A tryptophan on a β-strand, with glutamates nearby, marks the site that this nanobody covers on a protein annotated as dihydroorotate dehydrogenase from unclassified Alphaproteobacteria. All structures and binding effects described here are computed, not measured.

Target: MPDNPQDKENVVLVYTTFPDSTSAKQVGGELVGQGIAACVNILPGMVSLYCWQGVPETGEEVVMIIKTRAGRVDDLVREVERRHPYETPAILTFAANGGSQAYIDWIRQMTSPKER

Starting nanobody: QVQLVESGGGSVQAGGSLRLSCVASGDTSSVKLFGWFRQAPGKEREGVAALIPGFGSTYYADSVKGRFTVSLDNAKNTVYLQMNSLKPEDTALYYCAAATRVYRPFLDPRNYAYWGQGTQVTVSA

Backbone model:
Amino acid sequence: MPDNPQDKENVVLVYTTFPDSTSAKQVGGELVGQGIAACVNILPGMVSLYCWQGVPETGEEVVMIIKTRAGRVDDLVREVERRHPYETPAILTFAANGGSQAYIDWIRQMTSPKER
Amino acid sequence: QVQLVESGGGSVQAGGSLRLSCVASGDTSSVKLFGWFRQAPGKEREGVAALIPGFGSTYYADSVKGRFTVSLDNAKNTVYLQMNSLKPEDTALYYCAAATRVYRPFLDPRNYAYWGQGTQVTVSA
Repeated sequence: MPDNPQDKENVVLVYTTFPDSTSAKQVGGELVGQGIAACVNILPGMVSLYCWQGVPETGEEVVMIIKTRAGRVDDLVREVERRHPYETPAILTFAANGGSQAYIDWIRQMTSPKER
Repeated sequence: QVQLVESGGGSVQAGGSLRLSCVASGDTSSVKLFGWFRQAPGKEREGVAALIPGFGSTYYADSVKGRFTVSLDNAKNTVYLQMNSLKPEDTALYYCAAATRVYRPFLDPRNYAYWGQGTQVTVSA
């Protein structure tokens, strides 16, 4: 299939988690400030259930939903990994099937390459 | 390699306060998580508090929440544990620990690679 430039402009949501709101706000603010993300939504109060070395564990975390364009996703994942407090952070990407056109346009505008 | 040396332990009556210090040396820039642990005679080592440098994030065992405060002085590479409203149940050998990789849970001693020798805290009724 030939490359379609519109595929790189499609909206992608990136799911990740942080140990607390302070770390989420710091990393999220850097991603937005650099134009890699159009915005981030930070949702405190998430309860995490998981097993660690064979033992069931419960913890509280913060969810971050990052809104960006597909063409920024590789850079976004790399920058989240680099800045994230965890050794192996949860980072998952979800393609948006559609949405409000004005909002989609805004995401594309905020994540356009900056002149430097 | 990271070396950790605790100090500030001692004897105090119930309701009193102590501040423990842990001086880190060696490759301290690689440390991503500090923890305080304690072990009473005949009991398993348990997590007390943890701190993620750079973000200032802190975590506490339920048994000490509201009474203990962990902090970091980056200039001195020193982690503190301020212990207020001490109880006889807080009597233990207190260890400072460090990790170069951050995994949850933060109070699991198996997630820490470097340990100090410990400092004794004794709280009398």

Residues are numbered sequentially along each chain, not by an antibody scheme. Mutations always belong to the nanobody, and each variant is compared with the parent sequence, the best design up to that point. Initially, CDR2 meets a helix and adjoining loops around target Asp20 and Pro85, while CDR3 spans target Trp52, Tyr86 and Glu87.

## Variant 1

Phe55→Leu + Ser57→Asp + Val102→Thr + Asp108→Met is predicted to be severely damaging. No reliable complex emerges, so only the old contacts offer clues. Phe55 rests against target Ser23, Gln26, Val27 and Pro85, a patch leucine may fill less well. Ser57 hydrogen-bonds to target Asp20, which an aspartate would probably repel.

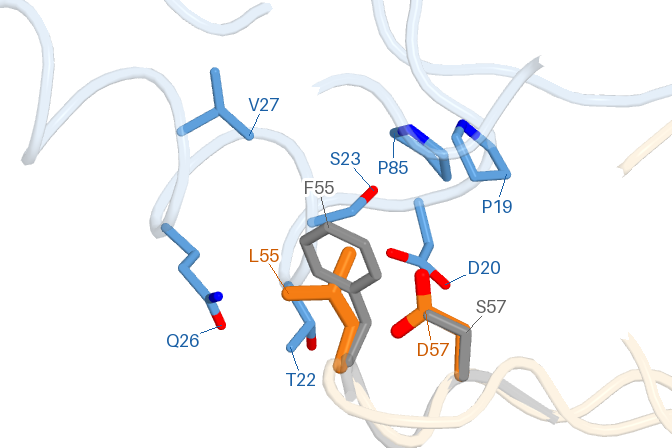
Phe55→Leu and Ser57→Asp, laid onto the parent's pose near target Asp20, Val27 and Pro85, with old side chains gray, new ones orange and target residues blue. Only one of the repeated predictions is pictured each time, with dashes for its possible hydrogen bonds; only those that persist from model to model count as bonds in the text.

## Variant 2

Arg101→Lys + Phe106→Gln + Ala113→Asp ranks far lower, and its placement is uncertain. In the parent sequence, Arg101 forms a salt bridge with target Glu87, and Phe106 lies against target Pro19 and Tyr86. Altering both supports together may be too much in this background.

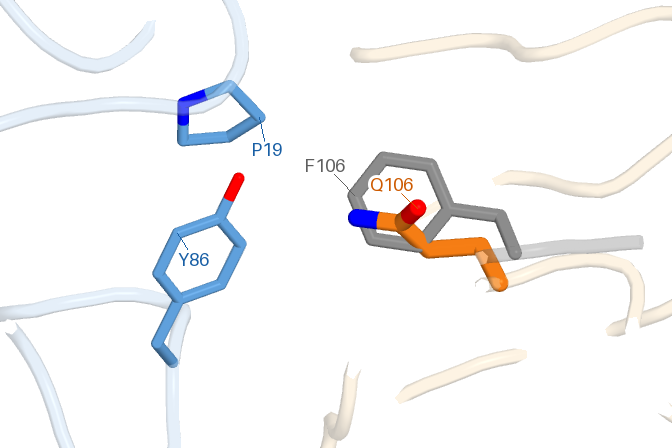
Phe106→Gln beside target Pro19 and Tyr86.

## Variant 3

Phe55→Tyr + Ser57→Ala + Tyr103→Val + Phe106→Ile is much less likely to bind, by the model, which finds no dependable pose. Alanine lacks the hydroxyl that bonds to target Asp20. Smaller aliphatic groups also replace the rings touching target Glu87, Pro19 and Tyr86, so several losses could contribute.

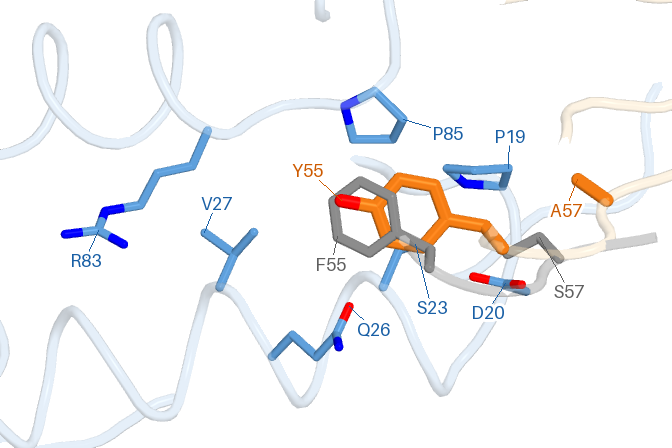
Phe55→Tyr and Ser57→Ala near target Asp20, Gln26, Val27 and Pro85.

## Variant 4

Thr100→Val + Arg101→Lys + Pro105→Asn leaves predicted binding about the same. Lys101 still touches target Glu87 but loses the salt bridge. Asn105 gives up proline's contact with target Trp52 and gains a hydrogen bond to target Glu57, while nanobody Arg110 stops resting on target Gln53. These changes may offset one another.

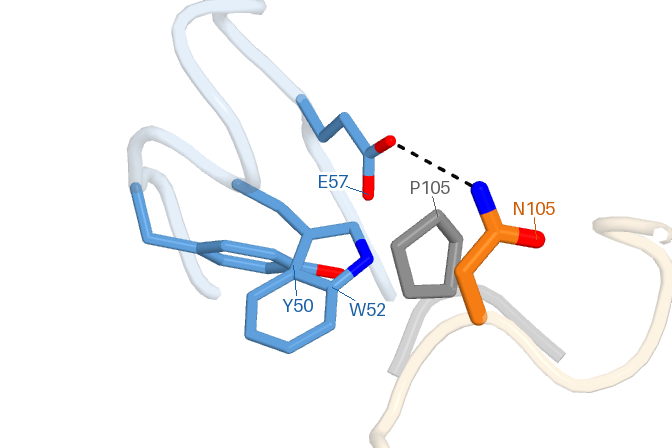
Pro105→Asn among target Tyr50, Trp52 and Glu57.

## Variant 5

Gly54→Arg + Ala99→Ser + Arg104→Pro + Asp108→Ser is predicted to bind more weakly. Arg54 gains a hydrogen bond to the backbone of target Arg83. However, Pro104 keeps only target Tyr86, losing arginine's contact with Tyr50 and salt bridge to Glu61, and Ser108 leaves target Trp52. The lost CDR3 contacts plausibly outweigh the gain.

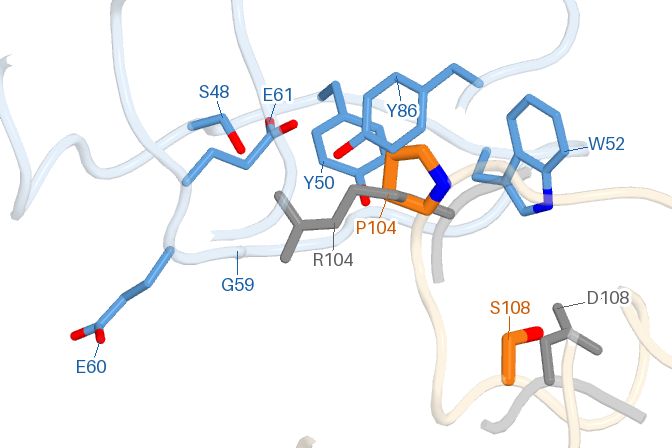
Arg104→Pro and Asp108→Ser near target Tyr50, Trp52, Glu61 and Tyr86.

## Variant 6

Ser57→Asn + Tyr103→Leu + Pro105→Met + Asn111→Lys is predicted to diminish binding sharply, with no trustworthy pose. The mutations replace a hydrogen-bond partner of target Asp20, a ring against target Glu87 and two neighbors of target Trp52. Their effects cannot be separated.

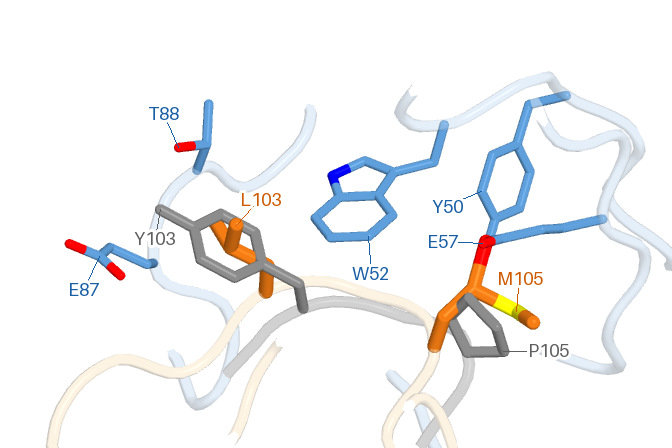
Pro105→Met and Tyr103→Leu near target Trp52, Glu57 and Glu87.

## Variant 7

With Ser57→Arg + Tyr59→Trp + Arg101→Lys, the design ranks far lower and cannot be placed reliably. Ser57 and Tyr59 both hydrogen-bond to target Asp20 in the parent sequence. Since Lys101 appears tolerated in variant 4, the bulkier CDR2 residues are the likelier cause, despite arginine's complementary charge.

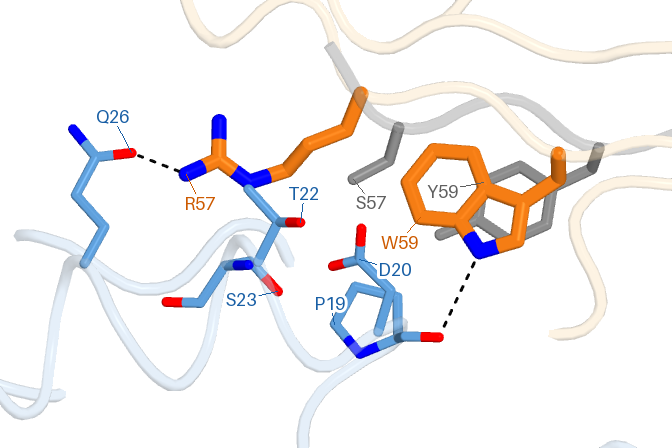
Tyr59→Trp and Ser57→Arg beside target Pro19 and Asp20.

## Variant 8

Ser29→Phe + Gly54→Lys + Arg101→Lys + Pro105→Asn is predicted to bind more tightly and becomes the parent sequence. Where glycine only grazed target Gln26, Lys54 hydrogen-bonds to the backbone of target Arg83. Nanobody Arg110 gains a salt bridge to target Glu57, although Lys101 loses its bridge to Glu87 and Asn105 makes only faint contact. Phe29 has no lasting contact. The mutations at 101 and 105 also occur in the neutral variant 4, which makes Lys54 a plausible but unproven contributor.

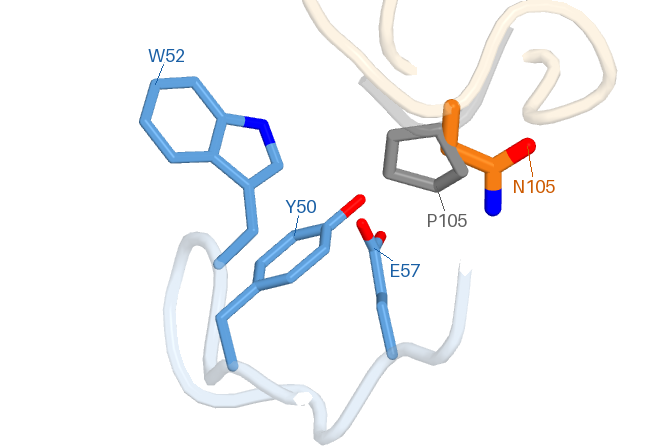
Pro105→Asn beside target Tyr50, Trp52 and Glu57.

## Variant 9

Ile52→Lys + Ser57→Lys + Arg104→Trp + Arg110→Ile is predicted to be highly damaging and yields no credible complex. It removes the arginines that pair with target Glu61 and Glu57, along with the serine bonded to target Asp20. Any of these losses could matter.

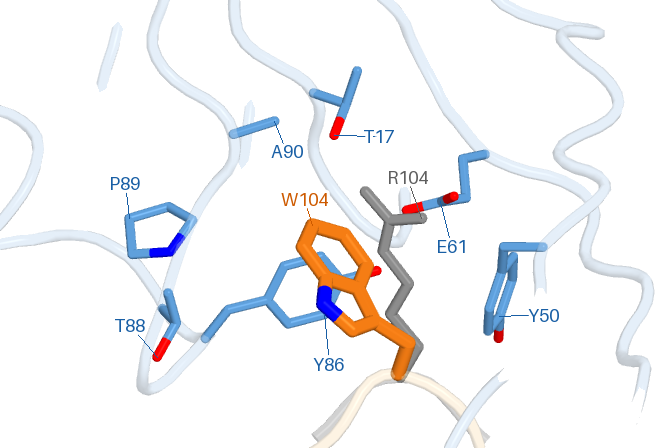
Arg104→Trp, laid onto the parent's pose near target Tyr50, Glu61 and Tyr86.

## Variant 10

Ser57→Asp + Tyr59→His + Tyr103→Ala + Asn105→Asp is far less likely to bind, by the model, and its pose is unresolved. The new carboxylates would probably sit near target Asp20 and Glu57, inviting repulsion. Alanine also removes the ring that now lies against target Trp52.

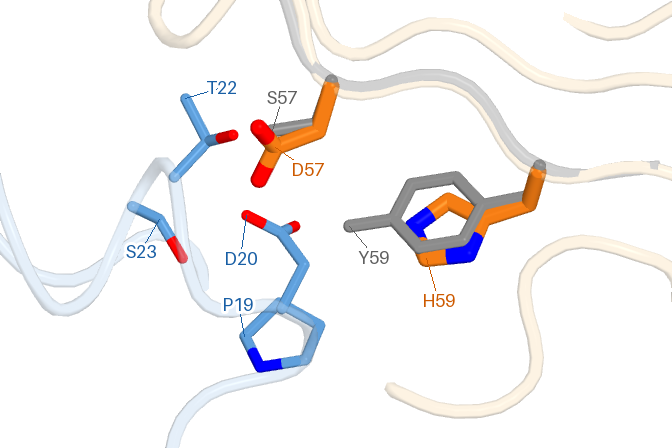
Ser57→Asp and Tyr59→His, laid onto the parent's pose near target Pro19 and Asp20.

## Variant 11

Phe29→Ser + Lys101→Arg + Phe106→Ile is predicted to be tolerated, with essentially no change in rank, and is not carried forward. Arg101 touches target Glu87 as lysine does. Ile106 loses contact with target Pro19 and Tyr86, and nanobody Asn111 loses a hydrogen bond to target Trp52. Neither interaction therefore seems essential here.

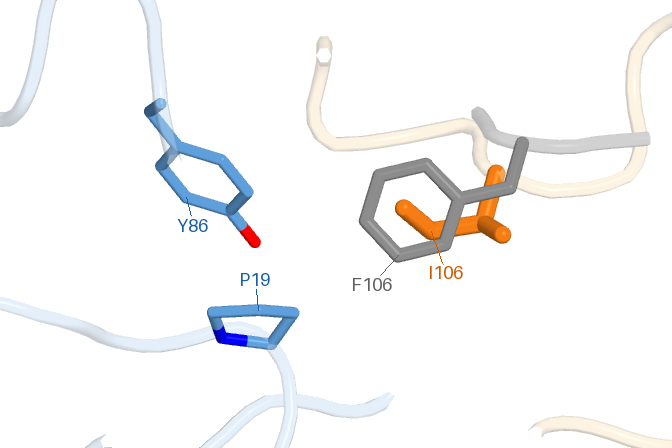
Phe106→Ile beside target Pro19 and Tyr86.

## Variant 12

Ser57→Gly + Tyr103→Leu + Asn105→Val is predicted to bind far more weakly. Leu103 keeps contact with target Trp52, and Val105 settles against Trp52 and Glu57. Yet Gly57 loses the hydrogen bond to target Asp20, the Arg110 salt bridge to target Glu57 breaks, and Asn111 no longer bonds to target Trp52. Added nonpolar contact apparently cannot replace these polar links.

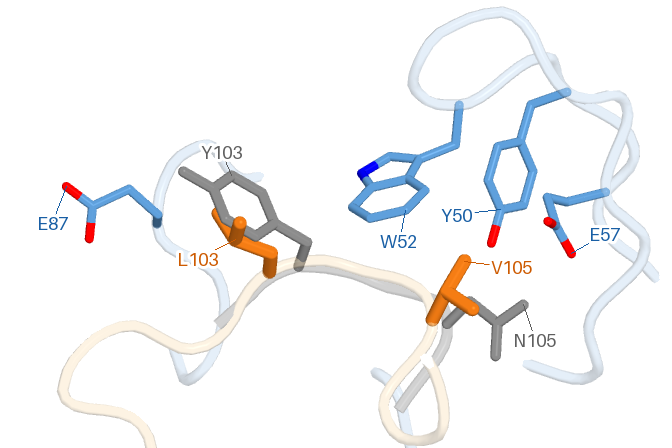
Asn105→Val and Tyr103→Leu near target Trp52, Glu57 and Glu87.

## Variant 13

Ser57→Asp + Tyr59→Phe + Tyr103→Leu + Arg110→Phe ranks much lower, without a dependable pose. Both hydroxyls that bond to target Asp20 disappear, as does the positive charge paired with target Glu57. These acidic residues are probably left poorly matched.

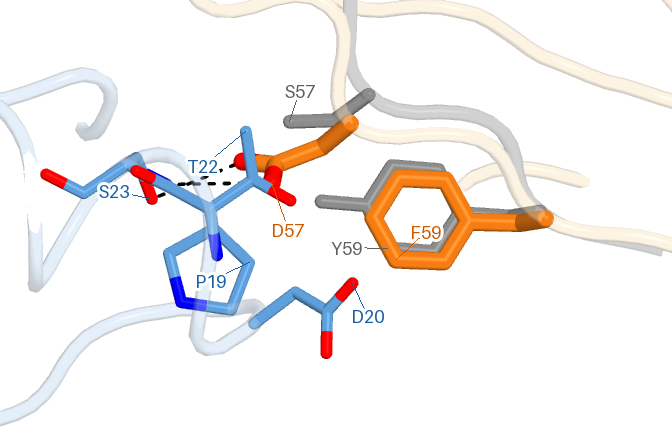
Ser57→Asp and Tyr59→Phe beside target Pro19 and Asp20.

## Variant 14

Phe106→Gln + Asp108→Ala + Ala113→Asp is predicted to boost binding and becomes the parent sequence. Ala108 removes a negative charge close to target Glu57, which may relieve repulsion. Otherwise the contacts explain little: Gln106 only brushes target Pro19 and Tyr86, Asp113 makes no lasting contact, and nanobody Arg104 loses its salt bridge to target Glu61 while staying against it. All three mutations of variant 2 are now present, so their effect appears to depend on the surrounding sequence.

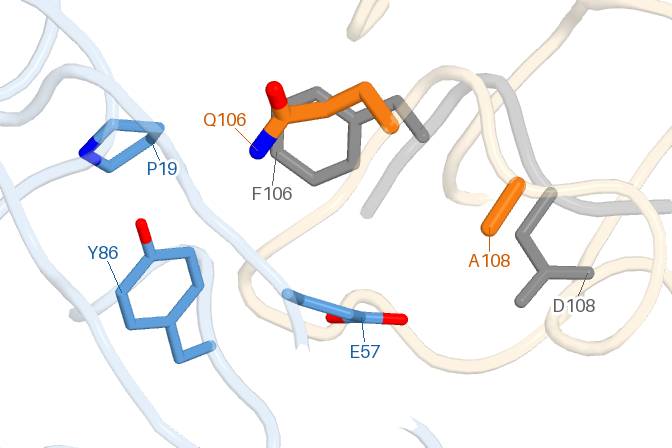
Phe106→Gln and Asp108→Ala near target Pro19, Glu57 and Tyr86.

## Variant 15

For Phe55→Ser + Ser57→Arg + Lys101→His + Arg104→Leu, the model predicts much weaker binding and gives no reliable placement. Serine is probably too small for the patch between target Val27 and Pro85, and leucine lacks arginine's reach across target Tyr50, Glu61 and Tyr86. The serine partner of target Asp20 is also replaced.

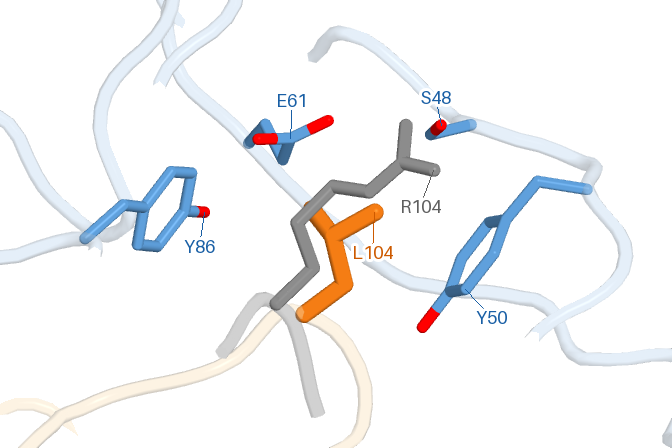
Arg104→Leu among target Tyr50, Glu61 and Tyr86.

## Variant 16

Phe55→Lys + Tyr103→Trp + Arg110→Lys is predicted to be strongly damaging, and the pose is uncertain even with Ser57 intact. Lys55 would bring a charge to the partly nonpolar patch at target Val27 and Pro85. The other mutations are conservative but could disturb the contacts of Tyr103 with target Trp52 and Glu87, or of Arg110 with target Val55 and Glu57.

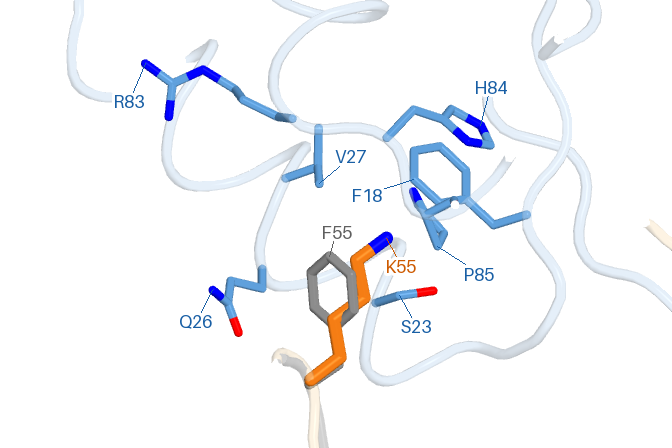
Phe55→Lys, laid onto the parent's pose near target Ser23, Gln26, Val27 and Pro85.

## Variant 17

Phe29→Ser + Val31→Thr + Phe34→Tyr ranks about level with the parent sequence, which is retained. None of these CDR1 positions has a stable target contact before or after mutation, consistent with the neutral result.

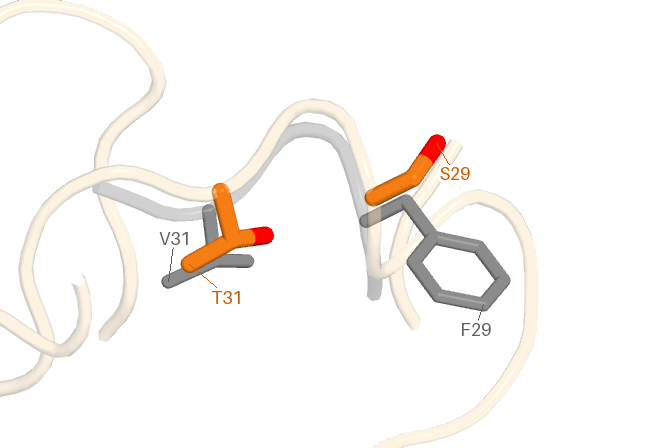
Phe29→Ser and Val31→Thr, with no target residue close enough to be drawn.

## Final design and target preferences

Variant 14 is the best design overall. It ranks far higher than the start, with a moderately confident predicted interface, and carries Ser29→Phe + Gly54→Lys + Arg101→Lys + Pro105→Asn + Phe106→Gln + Asp108→Ala + Ala113→Asp.

Final nanobody: QVQLVESGGGSVQAGGSLRLSCVASGDTFSVKLFGWFRQAPGKEREGVAALIPKFGSTYYADSVKGRFTVSLDNAKNTVYLQMNSLKPEDTALYYCAAATKVYRNQLAPRNYDYWGQGTQVTVSA

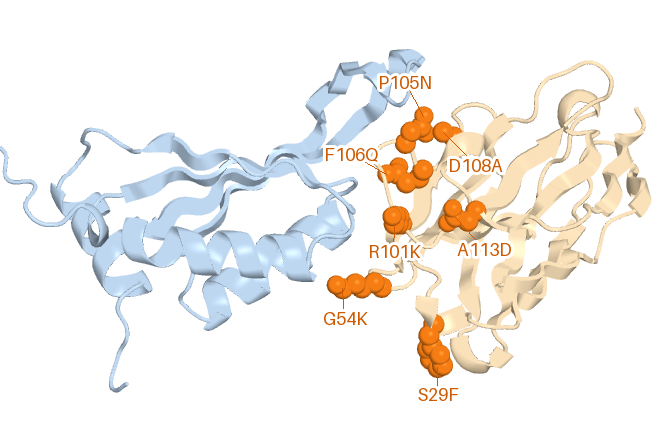
The final complex, with the target pale blue, the nanobody pale orange and side chains that differ from the start as orange spheres.

In CDR2, the predictions favor phenylalanine at 55 against target Ser23, Gln26, Val27 and Pro85, and the hydroxyls of Ser57 and Tyr59 at target Asp20. Every variant altering one of these three ranks far lower, though always alongside other mutations. A long basic residue at 54 can reach the backbone of target Arg83.

In CDR3, they favor Val102 against target Pro85 and Tyr86, with its backbone bonded to that of Glu87, and Tyr103 against target Trp52 and Glu87. Arg104 spans target Tyr50, Glu61 and Tyr86, Arg110 pairs with target Glu57, and Asn111 bonds to target Trp52. Position 101 accepts lysine or arginine, 105 accepts asparagine, 106 need not be aromatic, and the tested CDR1 positions appear permissive.

The predictions argue against acidic side chains facing target Asp20 or Glu57, bulky replacements for nanobody Ser57, and the loss of Phe55, Tyr103 or the arginines at 104 and 110.